Varying a nanobody against a NIPSNAP family protein

The target was a NIPSNAP family protein from a Eubacteriaceae bacterium: MVYEMRIYHIAAGKRKELENRFQNVTFSLLEKHGIEVCDYWLDEEGKTLCYICRFGDSAMRNGQWEAFKTDPEWKAAKAKSEEKGALVDKIESYVVMRPDYIRPLWKE

The starting nanobody, numbered sequentially, was: DVQLVESGGGLVQPGGSLRLSCAASESISGIKRLAWYRQGPGEQRELVAVIILTGTAFYADSVKGRFTISRDNAKNMVYLLMSNLRPEDTAVYYCNRRFDLPWGQGTQVTVSS

Co-folded model of the target and the binder:
Amino acid sequence: MVYEMRIYHIAAGKRKELENRFQNVTFSLLEKHGIEVCDYWLDEEGKTLCYICRFGDSAMRNGQWEAFKTDPEWKAAKAKSEEKGALVDKIESYVVMRPDYIRPLWKE
Amino acid sequence: DVQLVESGGGLVQPGGSLRLSCAASESISGIKRLAWYRQGPGEQRELVAVIILTGTAFYADSVKGRFTISRDNAKNMVYLLMSNLRPEDTAVYYCNRRFDLPWGQGTQVTVSS
């Protein structure tokens, strides 16, 4: 299993628009391309959005993200939601692994 | 909820082939993501293949070129055709939509000379 932590730095005043795009479009399109979202968080100030997704390996990750990024449905939704400016200033991405000595300790 | 039941496992020699089946309790025609996972002895469960609505498939490098995932929406079936099997393919194989959904019993594949 390969995990990816994605950190979105939300543009000023764009929190609701970004959350609406995730809720109404992005999660559905991630699923359309077989990308599994593990969990999703917003910081208390609403300036940063983070989620973790997982893949079988790096080859699956690369193929699935390429399919997502080139999807005309995604391109259209991004363009429409950003007509009045970008929703995100920066996206950080870290490909991460779960160390052998760590298991998830929380239940949802 | 859709229940998924795995079958078709068995004992096979290295280099052999096997087809696993996954029967769904409900229509899969609207299910966007279906996947095969496996868990070897003493190992964590790993994702080996994903198929999406369009029939496009994604594979882990460890199985790419040897395994083929397919779906038959008319029969509510998902398949994993495994070719050129190796001892390291020995595992319990599971079919699921998502990792965090309930798991079936799986089907045992043993590759041994």

All structures and binding effects here are model predictions, and experiments might show something different.

The first variant, F58V + R98P, was predicted to be a far weaker binder. In CDR2, F58 had rested against target M60, G63 and Q64, while R98 in CDR3 only grazed target E36. The variant could not be placed reliably on the target. Valine has less reach than phenylalanine and proline constrains the backbone, so either could have been responsible.

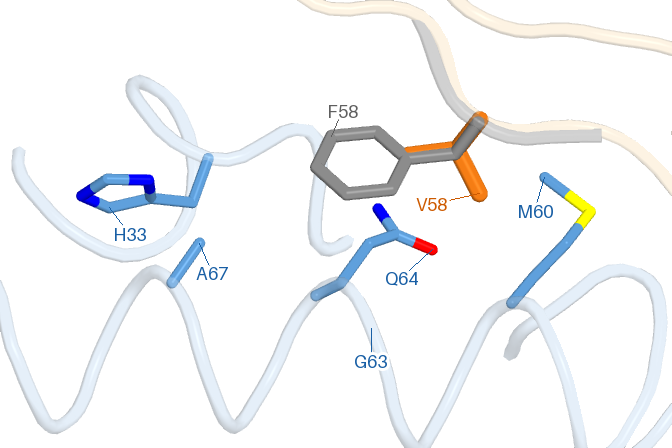
F58V overlaid on the starting pose near target M60, G63 and Q64, with the old side chain gray, the new one orange and target residues blue. Here and below, any dashes link polar atoms that lie close in one sampled model; the text counts only contacts that most of the models share.

The predicted effect of Y59M on binding was favorable. This CDR2 tyrosine had brushed target D57 and M60, and methionine kept only the light touch on M60, so the contacts did not explain the gain. The variant became the template for further substitutions.

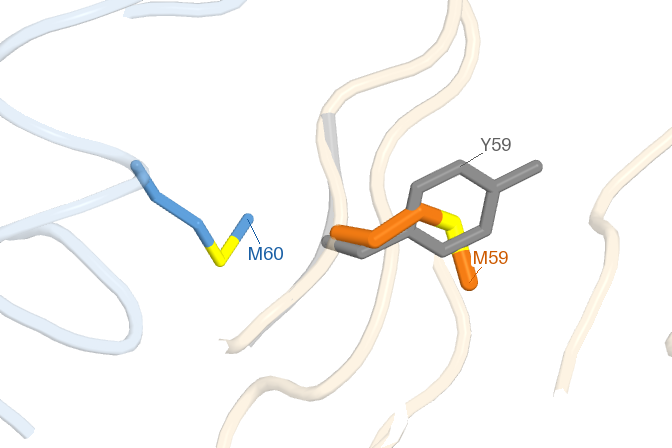
Y59M beside target M60.

After R33S + F99E, modelled binding deteriorated sharply. R33 in CDR1 had formed a salt bridge with target E36 and a hydrogen bond to the backbone of target G34. F99 in CDR3 had packed against target M1 and R54, with a backbone hydrogen bond to E36. No dependable pose emerged, perhaps because the pair removed a positive charge and added a negative one near that glutamate.

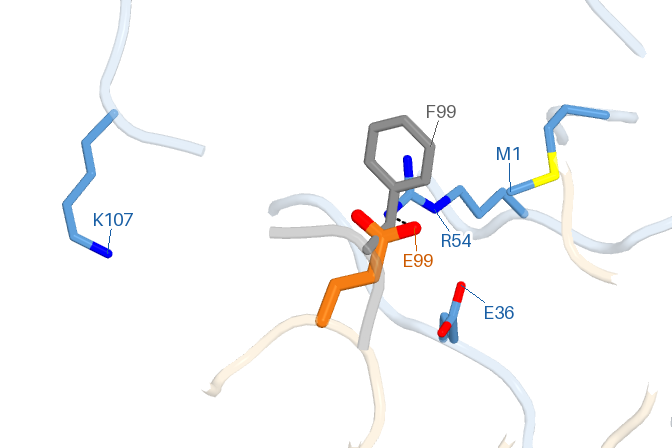
F99E with target M1, E36, R54 and K107.

With R98K, binding would probably be about the same. Lysine kept the positive charge but touched target E36 more lightly than arginine did in the template, while binder D100 gained a salt bridge to target R54. The substitution was not kept.

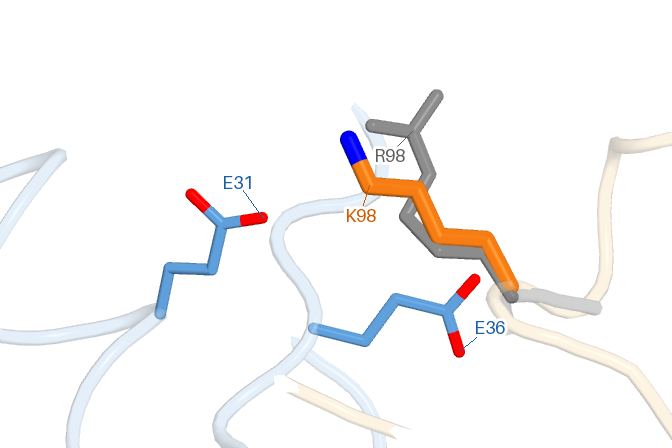
R98K near target E31 and E36.

The binder was next changed by F58L + R98T, and a severe predicted impairment followed. In the template, F58 lay against target G63 and Q64, and R98 against target E36. The variant had no trustworthy pose. Glycine leaves a helix surface open, which may suit a flat ring better than branched leucine, but the lost charge at 98 could also have mattered.

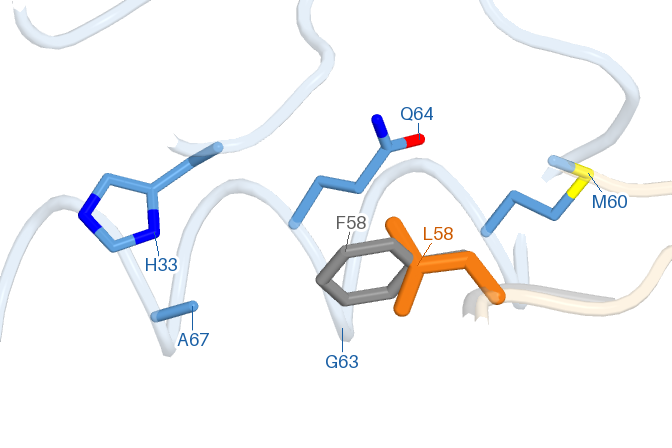
F58L overlaid on the template's pose near target M60, G63 and Q64.

The M59L variant, modelled with the target, seemed no different as a binder. Leucine skimmed target M60 just as methionine had, suggesting that either nonpolar side chain served at this peripheral spot. The template kept M59.

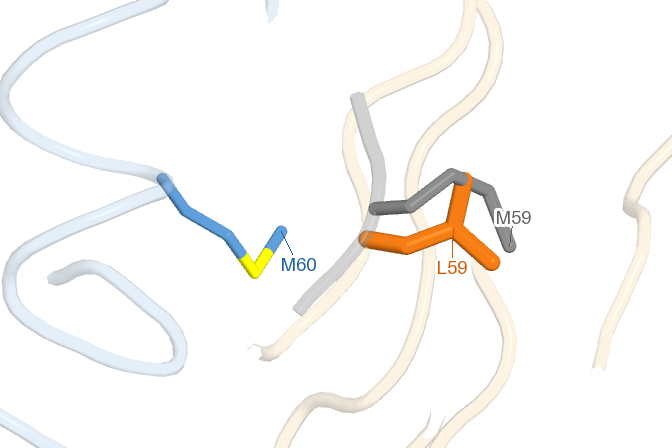
M59L beside target M60.

The computed effect of R33T was detrimental. Threonine still packed on target G34 and made a hydrogen bond to the backbone of target E31, but arginine's bond to G34 and salt bridge to E36 were gone. Binder F99 also shifted from target M1 toward E36, V37 and C38, and binder I52 lost target K32. Arginine's length and charge seemed to help seat the other loops too.

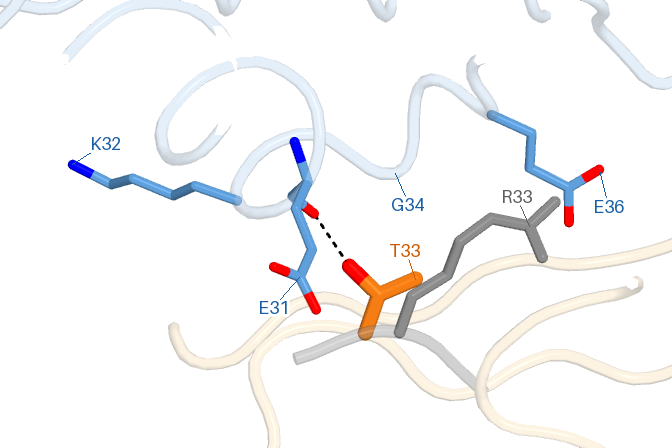
R33T among target E31, K32, G34 and E36.

Predicted binding deteriorated after F99T. Threonine formed hydrogen bonds with target E36 and R54, but gave up the ring's packing on target M1 and R54 and the backbone bond to E36. In this setting, the new polar contacts apparently did not repay those losses.

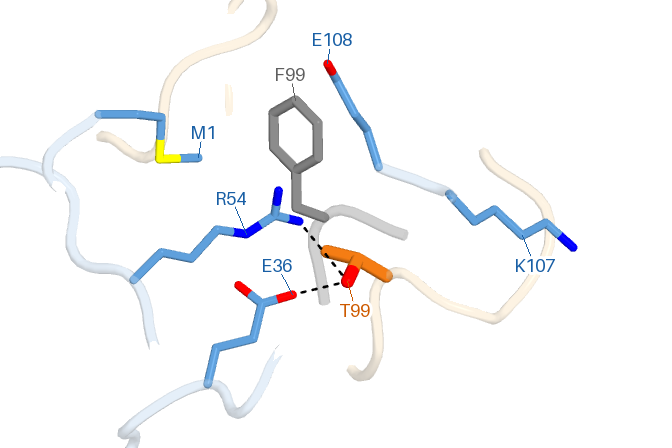
F99T with target M1, E36, R54 and E108.

If R33L + I52T were made, binding would probably be badly compromised. Leucine could not supply arginine's bonds to target G34 and E36, and threonine put a smaller, polar group where I52 in CDR2 had packed on target K32 and H33. The pose was too uncertain to show which mattered more.

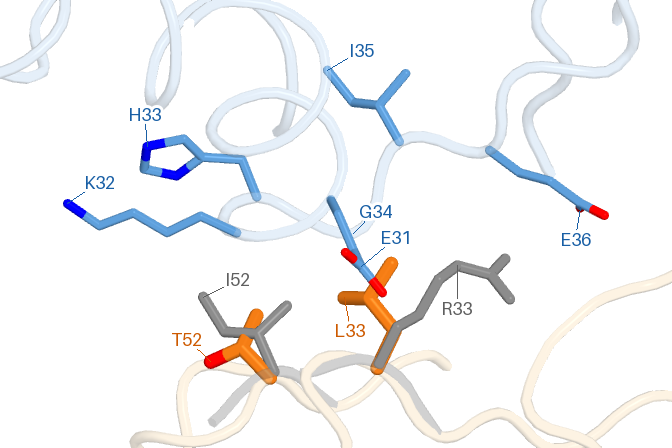
R33L + I52T overlaid on the template's pose along target E31 to E36.

Changing the binder by R98K + F99T brought a predicted enhancement. K98 barely reached target E36, but T99 now kept the packing on target M1 and R54 and the backbone bond to E36, while adding another hydrogen bond to E36 and contact with target E108. Neither substitution had helped alone, so lysine may have let the loop settle in a way that suited threonine. This variant became the template.

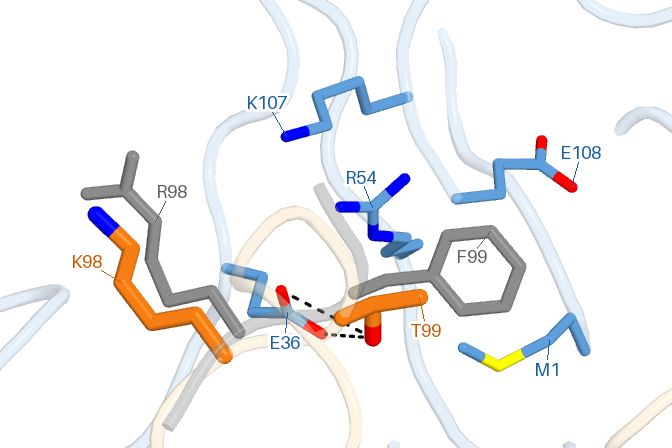
R98K + F99T with target M1, E36, R54 and E108.

The F58Q + T99K variant looked like a far weaker binder in the model. It removed both the ring over target G63 and Q64 and the threonine bonded to target E36, and no convincing pose was found. Glutamine may have covered the helix poorly, or lysine may have been repelled by target R54.

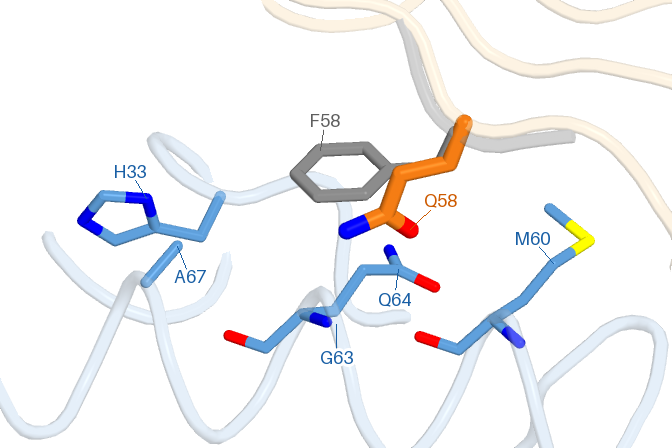
F58Q overlaid on the template's pose near target M60, G63 and Q64.

The expected effect of R33P + V50I was strongly detrimental. R33 had engaged target G34 and E36, and V50 in CDR2 had packed on target M60. The model gave no reliable complex. Proline cannot replace arginine's bonds and may have distorted CDR1, though the bulkier isoleucine could have contributed.

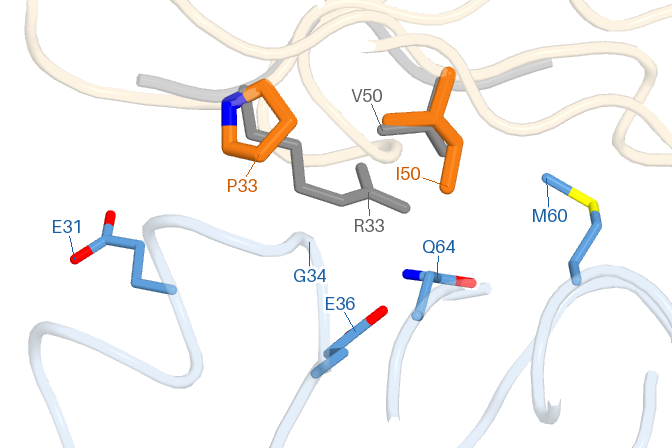
R33P + V50I with target G34, E36 and M60.

Computed binding fell steeply after F58E + D100S. Serine removed a charge that sat unfavorably near target E36, but from a CDR3 residue that also packed on target K107. Glutamate replaced the ring on target G63 and Q64 with a charge that is costly to bury. With no credible pose, the two effects could not be separated.

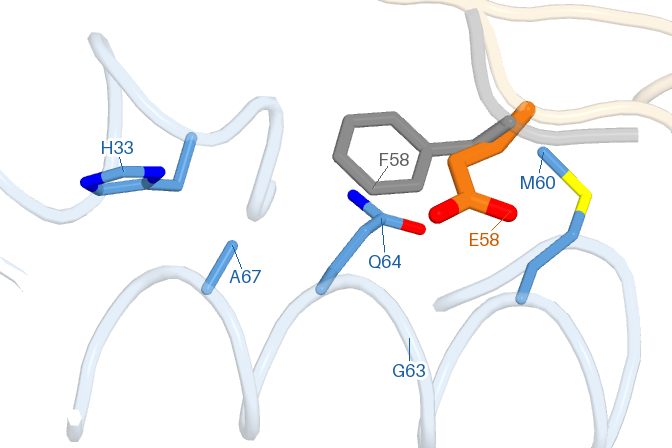
F58E near target M60, G63 and Q64.

With T54D + F58Y, binding would probably be improved. Binder position 54 in CDR2 made no lasting target contact before or after. Y58 kept the ring's packing on target G63 and Q64 and regained the contact with target M60 seen at the start. That was a plausible source of the gain, although neither substitution was tested alone. Both entered the template.

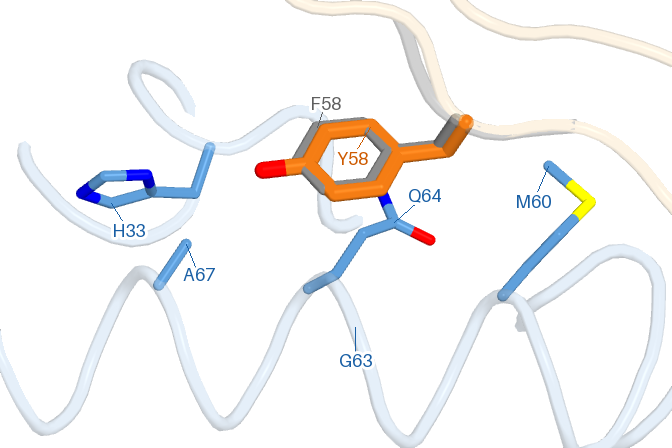
F58Y with target M60, G63 and Q64.

The binder was then changed by R33Y + V50T, which impaired predicted binding. Y33 lay against target E31 and G34 without arginine's hydrogen bond or salt bridge, and polar T50 only brushed target G34, M60 and Q64, where valine had packed on M60. Binder K32 also lost a salt bridge to target E31, T99 lost target M1, and D100 lost target K107, suggesting a wider loosening.

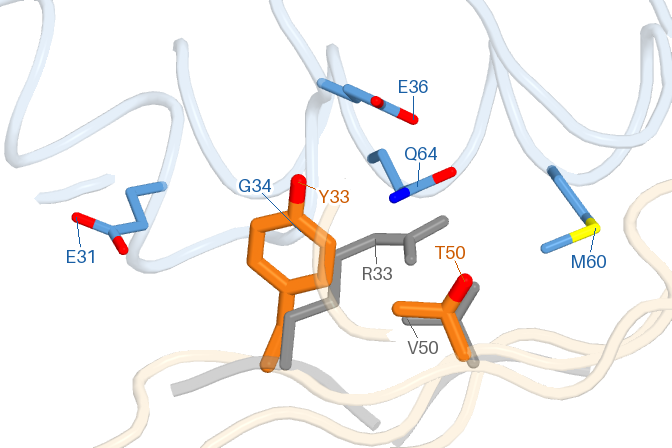
R33Y + V50T with target E31, G34, E36 and M60.

The R33L + V50I variant was predicted to bind far more weakly. I50 still packed on target M60, but L33 kept only packing on target G34. Binder T99 and framework residues Y37 and L47 all lost target M1. The missing arginine bonds were a likely cause, though isoleucine's extra bulk might also have displaced the binder.

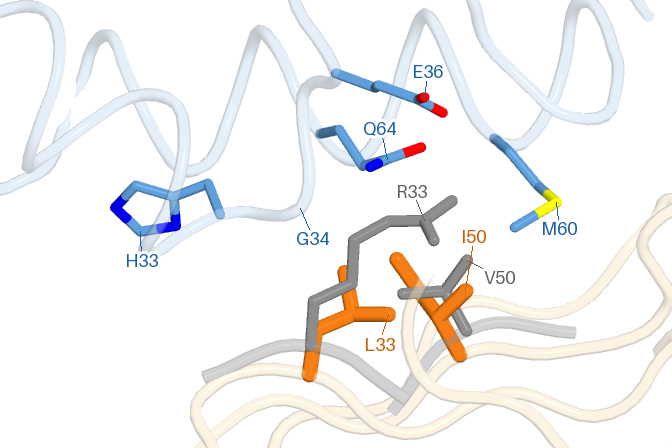
R33L + V50I with target G34, E36 and M60.

The best design carried T54D + F58Y + Y59M + R98K + T99 in place of F99. It had a confidently modelled interface and was predicted to bind far better than the starting nanobody: DVQLVESGGGLVQPGGSLRLSCAASESISGIKRLAWYRQGPGEQRELVAVIILDGTAYMADSVKGRFTISRDNAKNMVYLLMSNLRPEDTAVYYCNRKTDLPWGQGTQVTVSS

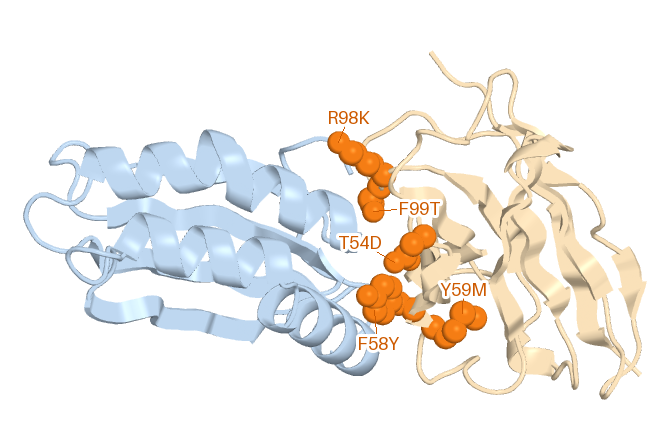
The final complex, with the target pale blue, the binder pale orange and side chains that differ from the start as orange spheres.

Against this target, the predictions favored arginine at binder position 33, long and charged enough to bond with both the target's G34 backbone and E36. They favored an aromatic ring at 58 over the helix bearing target M60, G63 and Q64, with tyrosine in the best design. At 99, threonine bonded to target E36 and packed on M1, R54 and E108, but improved on phenylalanine only alongside K98. Methionine and leucine served equally at 59.

Around these, the favored design kept V50 on target M60, I52 on target H33, framework Y37 and L47 on target M1, and a salt bridge from binder K32 to target E31. The predictions argued most directly against replacing R33, since every variant that did so fared worse. They also disfavored a nonaromatic residue at 58, a charged one at 99, an uncharged one at 98 and changes at 50 or 52, although each of these was tested only alongside another substitution.